Designing a nanobody against a dinitrogenase iron-molybdenum cofactor biosynthesis domain-containing protein

The target is a dinitrogenase iron-molybdenum cofactor biosynthesis domain-containing protein.

Target sequence: MRIAISCEGKTLESNVDPRFGRCAHLLIVEAEAPDKINLVKVIDNPNVNVGGGAGISTAQLAANENVEAIITGNIGPRAFGVMQQLNIKVYRATGKAIDAIKQLLEGKLEEITIPGPMWKWR

Starting nanobody, numbered sequentially along the chain: QVQLVQSGGGLVQAGGSLRLSCAASVRITSLVDMGWYRQAPGKQRELVADITNGGIIYYADSGKGRFTISRDNAKNTVYLQMNRLKPEDTAVYYCHALYKGGRLSSAWGQGTQVTVSS

This is the structural model for those sequences.
């Protein structure tokens, strides 16, 4: 299972970022089991400080990593719309990325089905 | 590969209106997102407005209440109606599309100068 995680830092010990579009980093992970989790790529998000469109641009980055799922604190409606169109599921998490990945594999994470308001997560 | 051809723009006095047009080489219902960006000299390019495939619209604060994005599926065209124009709206305006052709890719229009004189 290939997963993109919005992260505040560059390692799996880093916290999940509450932001998707303007998250600090995207961590790309291949995970088969709680003891088979491999960090494949760290993307320094170029969209942290862009003059708008961060959600769409970050969605493009994540989708082009061929991920099946996103883990993030929140997601805005435009980025969520892109994920829905591409059949990429989005899951809510807080705390360490490694713990969020394990919870996803165990079926314990909440799937986001209603995105956050645009004014908060643009 | 998606081609975007822009029209409209030009010189207008403050308080005036312009409509920008962007025609796509494919059906716009197949695009993931379309929108308008602008860049003034010495400034970072910024999003003005966009509309997703599902119809979710965003307006940047700089044009909110004055600008309207719309699309005409029959003409494969996206519009930006700009009302009550100000000198600070002076910029090159770019149409942008996000499309899927194996992977998600961006297409950009050629750019259209908008100049608002006081």
């Amino acid at each position: 299972m290939r997963i993109a995680i919005s992260c505040e830092g560059k390692t799996l010990e880093s916290n999940v970022d509450p932001r998707f579009g303007r998250c600090a980093h995207l961590l790309i992970v291949e995970a088969e089991a709680p003891d088979k989790i491999n960090l494949v790529k760290v993307i320094d998000n170029p969209n942290v400080n862009v003059g708008g469109g961060a959600g769409i641009s970050t969605a493009q980055l994540a989708a082009n990593e061929n991920v099946e799922a996103i883990i993030t604190g929140n997601i805005g409606p435009r980025a969520f719309g892109v994920m829905q169109q591409l059949n990429i599921k989005v899951y809510r998490a807080t705390g360490k990325a490694i713990d969020a990945i394990k919870q996803l594999l165990e079926g314990k994470l909440e799937e986001i089905t209603i995105p956050g308001p645009m004014w908060k997560w643009r | 590969q998606v081609q975007l051809v822009q029209s409209g723009g030009g010189l207008v006095q403050a308080g005036g209106s312009l409509r920008l047009s962007c025609a796509a080489s494919v059906r716009i219902t197949s695009l993931v997102d379309m929108g308008w960006y602008r860049q003034a000299p010495g400034k970072q390019r910024e999003l003005v407005a966009d509309i997703t495939n599902g119809g979710i619209i965003y307006y940047a604060d700089s044009g909110k209440g004055r600008f309207t994005i719309s699309r005409d599926n029959a003409k494969n065209t996206v519009y930006l109606q700009m009302n009550r124009l100000k000198p600070e709206d002076t910029a090159v305006y770019y149409c942008h599309a996000l499309y899927k052709g194996g992977r998600l890719s961006s297409a950009w229009g050629q750019g259209t100068q908008v100049t608002v004189s006081s």

Every structure here is a computer model, and every binding outcome is a prediction from such models, not a measurement.

1. The first mutant is Y58I, in CDR2 of the starting design, which serves as the reference. The tyrosine rests against the target's R78, M118 and R122. It would seem that Y58I lowers predicted affinity. Isoleucine keeps only the R78 contact, and the binder's T52 and I56 lose touch with that arginine. A short, branched side chain probably covers this patch less well than a ring.

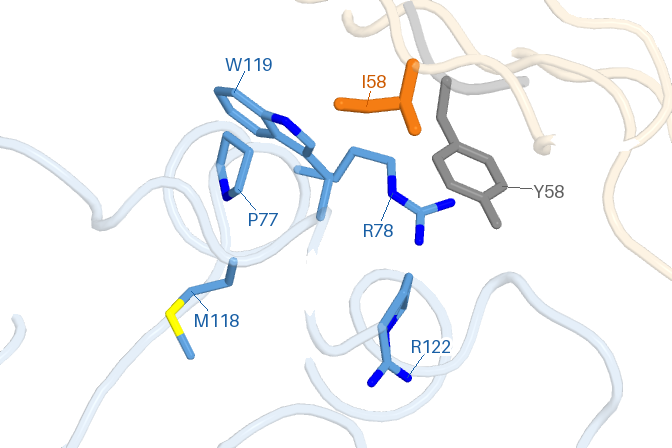
Y58I near target R78, M118 and R122, with the old side chain in gray, the new one in orange and target residues in blue. The close-ups each come from a single predicted structure, whose polar contacts are dashed; only those that persist from model to model count as bonds in the text.

2. Next come K100Q and L104R, both in CDR3. K100 leans on target L86, while L104 touches target Q60 and L86 and hydrogen-bonds through its backbone to Q60 and N64. This mutant is predicted to associate far less readily than the reference, and no reliable bound arrangement emerges. Burying a charge where leucine sat could be costly, but the two changes cannot be separated.

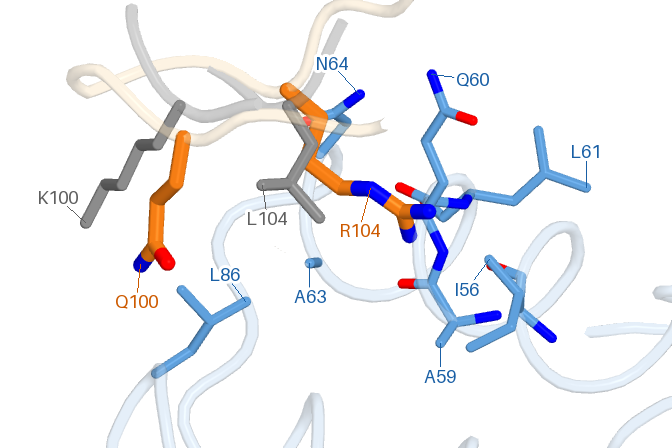
L104R and K100Q overlaid on the reference pose, near target Q60, N64 and L86.

3. D33K reverses the charge of a CDR1 residue that lies against target I56. In the model, the mutant is seemingly a weaker binder. Lysine still touches that isoleucine, and L104 picks up target A63, but the framework's Q44 and E46 lose target G51, and V32 loses Q85. A positive charge may be a poor fit beside a hydrophobic residue, with the target's R78 also nearby.

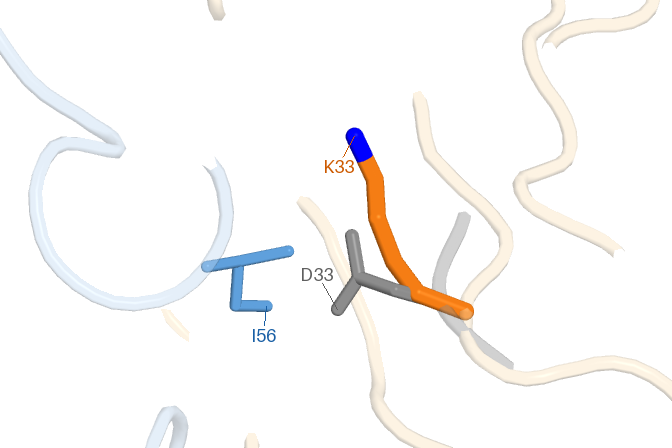
D33K beside target I56.

4. L104F puts an aromatic ring in place of the leucine that sits against target Q60 and L86. Computed affinity falls sharply, and the complex has no dependable pose. Phenylalanine is hydrophobic too, so the likely problem is shape: a bulky ring may keep the backbone from reaching target Q60 and N64.

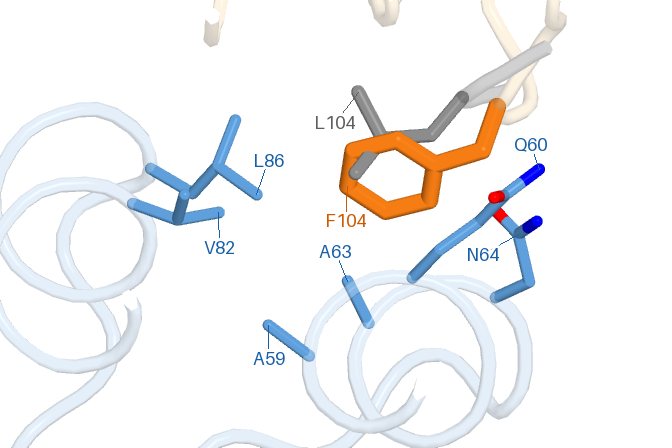
L104F overlaid on the reference pose, among target A59, Q60, A63, N64, V82 and L86.

5. S105T adds a methyl group to a CDR3 residue that only grazes target Q60. The mutant is expected to associate more readily and becomes the reference. Threonine makes no more contact than serine did, but the neighboring S106 gains a hydrogen bond to Q60. The branched residue may steady the loop, although the same bond appeared with Y58I and so is not a full explanation.

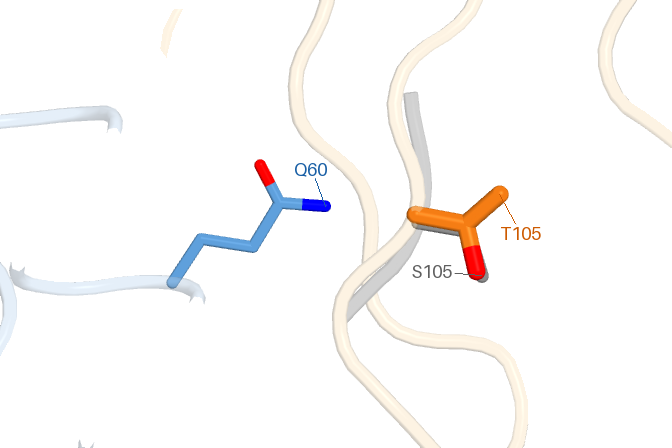
S105T next to target Q60.

6. This mutant combines V32I, I56L and L104W. The binder's V32 touches target V82 and Q85, its I56 touches R78, and its L104 now contacts A63 as well as Q60, N64 and L86. The modelled result is a much weaker binder with no trustworthy placement. Given L104F, the still larger tryptophan is the natural suspect, though the other two changes are not cleared.

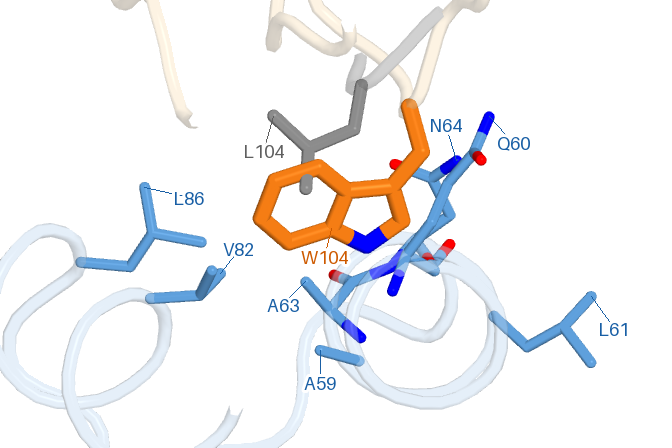
L104W overlaid on the reference pose, near target Q60, A63, N64 and L86.

7. N53D and R103F alter a CDR2 residue touching target Q85 and a CDR3 residue touching target N64. The pair appears to leave predicted affinity far lower, without a well-defined complex. One change adds a negative charge and the other swaps a flexible, charged chain for a ring. Either might suit its polar neighbor poorly.

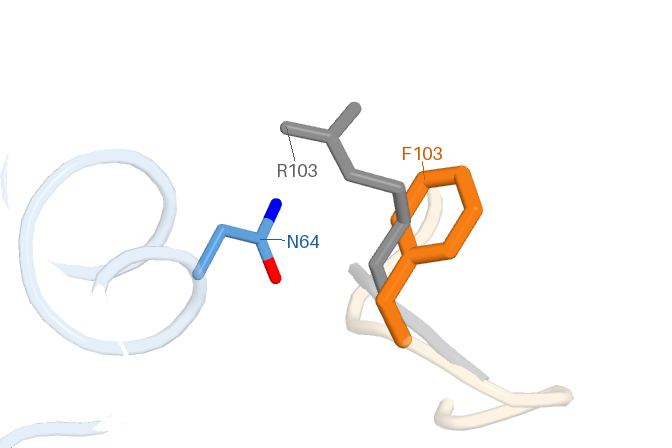
R103F beside target N64.

8. L98Y and S106P change two CDR3 residues that meet target Q60, the leucine by packing and the serine by a hydrogen bond. Association is computed to be much less favorable, and no convincing pose is found. Proline removes the hydroxyl and restricts the backbone, while tyrosine adds bulk, so either could disturb the loop.

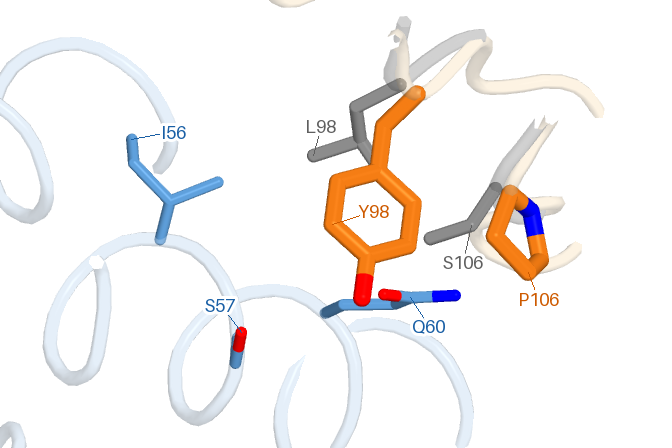
L98Y and S106P overlaid on the reference pose, near target I56, S57 and Q60.

9. Here the changes are V32F, G54W and S106Q. V32 touches target V82 and Q85, G54 in CDR2 has no lasting contact, and S106 bonds to target Q60. The mutant is modelled as a stronger binder, and all three changes carry into the new reference. F32 extends to target L86, W54 lies over G81, V82 and Q85, and Q106 hydrogen-bonds to both S57 and Q60. L98 also gains target I56, while N53 gives up Q85. The rings plausibly cover exposed helix surface, with target G81 leaving room for tryptophan, but no single change can be credited.

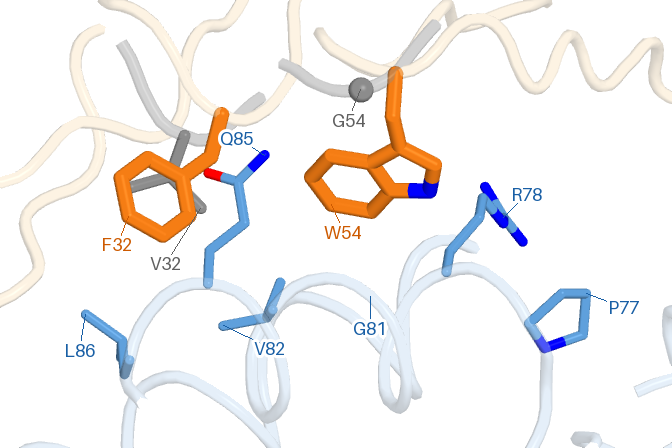
V32F and G54W with target G81, V82, Q85 and L86.

10. W54G, K100L and Q106D replace the tryptophan on target G81, V82 and Q85, the lysine on L86, and the glutamine bonded to S57 and Q60. Predicted affinity drops steeply, and the binder's position becomes uncertain. Glycine gives up the ring's coverage, and aspartate is shorter than glutamine and charged. Earlier references managed with G54, though, so that reversal is unlikely to be the whole cause.

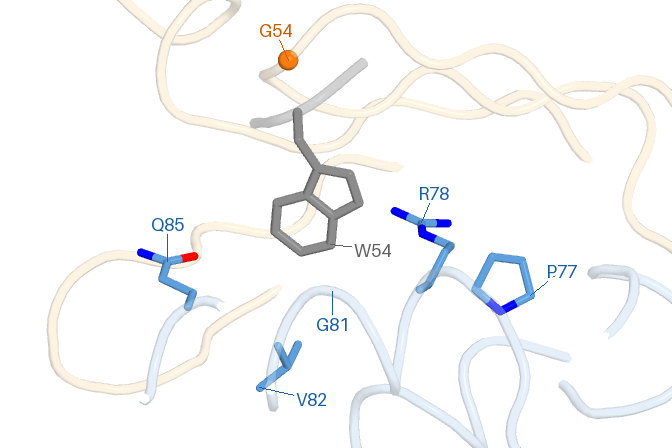
W54G near target G81, V82 and Q85.

11. K100R keeps the positive charge on the residue that leans on target L86. The mutant is predicted to associate less readily than the reference. Arginine still touches L86, and the only loss is some packing of the binder's D50 against target R78. These contacts do not really explain the decline.

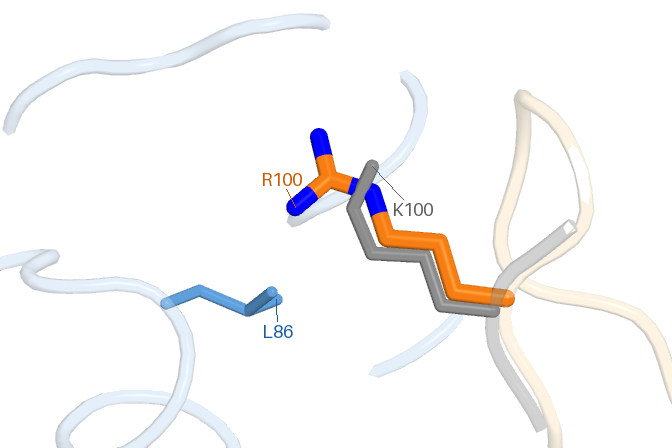
K100R beside target L86.

12. This mutant carries D50Y and T105Q. D50, in CDR2, forms a salt bridge with target R78, and T105 just brushes Q60. The modelled complex points to a far weaker binder. Y50 touches R78 but cannot pair with its charge, and the binder's D33 takes over the salt bridge while leaving target I56. T52 loses R78, and the backbone bond between framework L47 and target G51 disappears. Q105 still hardly touches the target, so D50Y is the likelier cause, though it is not tested alone.

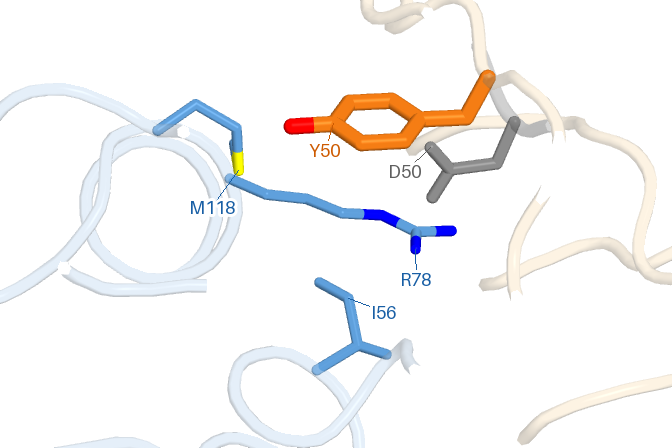
D50Y with target I56, R78 and M118.

13. D33F, W54H and Y58I come together. D33 touches target I56, W54 covers G81, V82 and Q85, and Y58 now contacts R78 and M118. Computed affinity ends up much lower. F33 spreads onto target R78 and V82, I58 keeps both contacts, and H54 makes no stable ones. The binder's Y37 and L47 now meet R78 and N53 bonds to Q85, but L47 loses target G51 and G52. The interface seems to shift, with the new contacts failing to make up for the old.

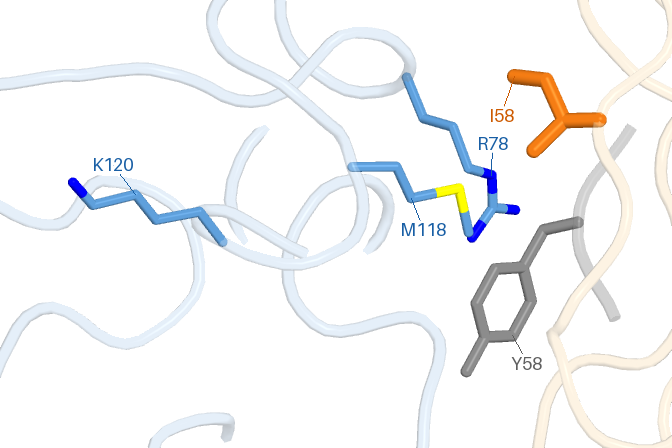
Y58I near target R78, M118 and K120.

14. D33L and Y58W revisit the aspartate against target I56 and the tyrosine against R78 and M118. This mutant is expected to associate more readily, and it takes over as the reference. L33 keeps the contact with target I56, and W58 reaches R122 as well as R78 and M118. The binder's I56 regains R78, and L98 adds target V82. Leucine is a natural partner for isoleucine, and a broad indole can lie against arginine and methionine, so both changes may contribute.

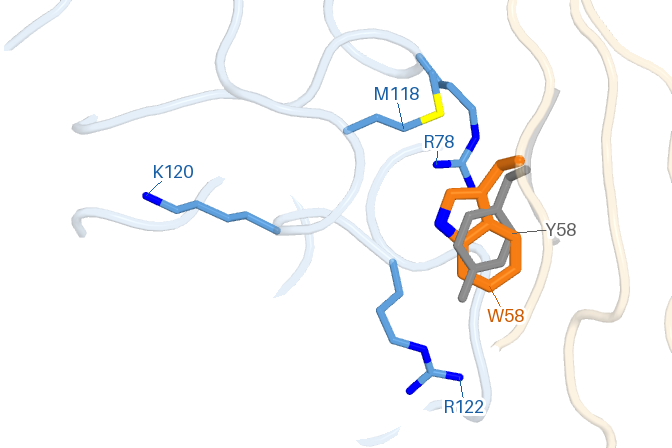
Y58W with target R78, M118 and R122.

15. L33W and L104I replace two leucines, one on target I56 and the other on Q60, with backbone bonds to Q60 and N64. The prediction is a much weaker binder whose pose is unresolved. Tryptophan may be too large at 33, and isoleucine's branch close to the backbone may interfere at 104.

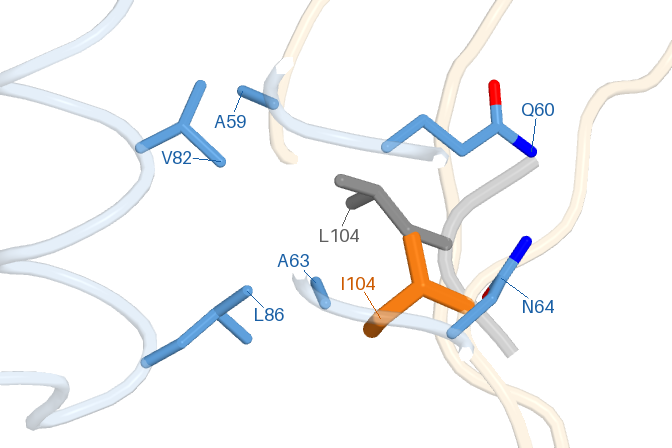
L104I among target A59, Q60, A63, N64, V82 and L86.

16. L104P alone changes the leucine whose backbone bonds to target Q60 and N64. It leaves predicted affinity far lower, with no credible bound arrangement. Proline has no backbone NH to donate and constrains the loop, which probably disrupts that hydrogen bonding.

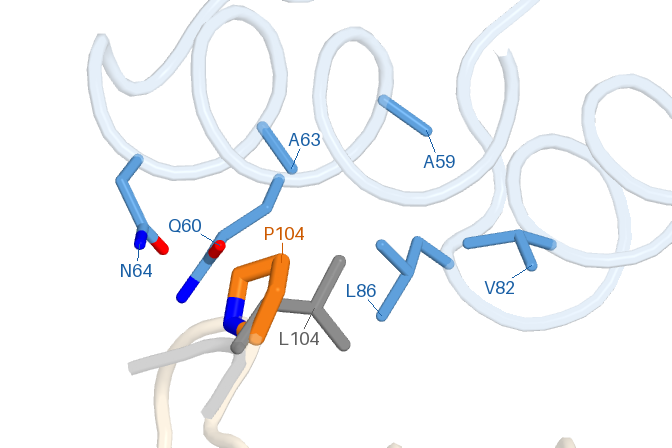
L104P overlaid on the reference pose, near target Q60, A63 and N64.

17. R103Y and L104S alter the arginine touching target N64 and the adjacent leucine bonded to Q60 and N64. The mutant is computed to associate far less readily, and no pose can be trusted. Serine could in principle keep the backbone bonds, so the lost leucine packing may matter, but the tyrosine could also be responsible.

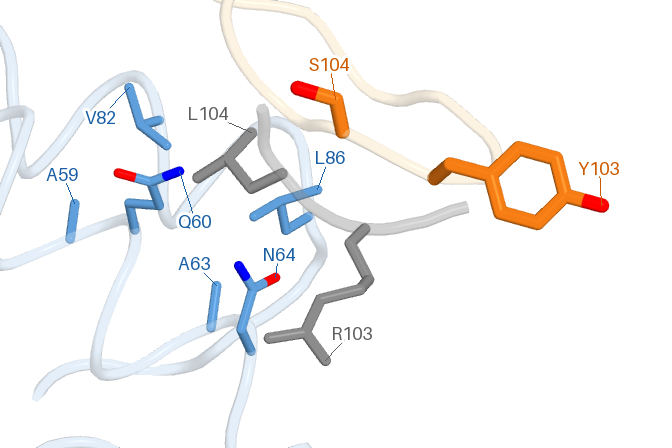
L104S and R103Y overlaid on the reference pose, near target Q60, A63 and N64.

The best design overall is mutant 14, which carries V32F, D33L, G54W, Y58W, S105T and S106Q. It has a confidently modelled interface and is predicted to bind far better than the start.

Final sequence: QVQLVQSGGGLVQAGGSLRLSCAASVRITSLFLMGWYRQAPGKQRELVADITNWGIIWYADSGKGRFTISRDNAKNTVYLQMNRLKPEDTAVYYCHALYKGGRLTQAWGQGTQVTVSS

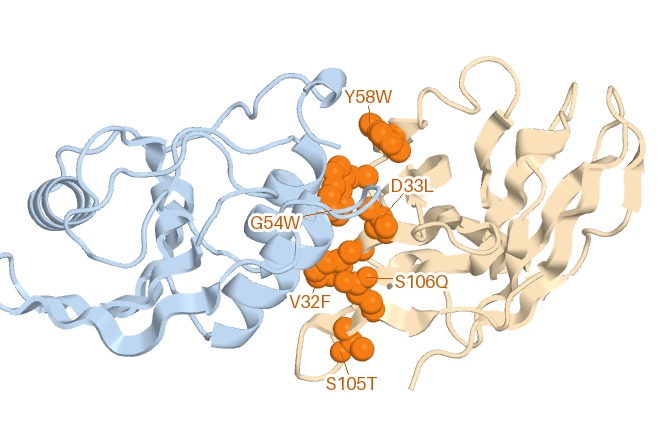
The whole final complex, with the target in pale blue, the binder in pale orange and side chains that differ from the start as orange spheres.

So what does this target want? The predictions favor hydrophobic coverage of its helices: F32 and W54 over the stretch from target G81 to L86, L33 and L98 against target I56, and W58 across target R78, M118 and R122. These rings and L33 arrived in combinations, so their individual worth is uncertain. Polar contacts complete the interface, with binder D50 pairing with R78, Q106 bonding to S57 and Q60, and framework Q44, E46 and L47 holding the target loop around G51. Threonine is preferred to serine at binder position 105, and lysine to arginine at 100.

Above all, the models favor keeping the binder's L104, with its backbone bonds to target Q60 and N64. Every mutant that replaces it fares far worse, including the two that change nothing else. They also argue against lysine at binder position 33 and isoleucine at 58 and, on evidence from combined changes only, against large rings at 33, 50, 98 and 103 or proline at 106.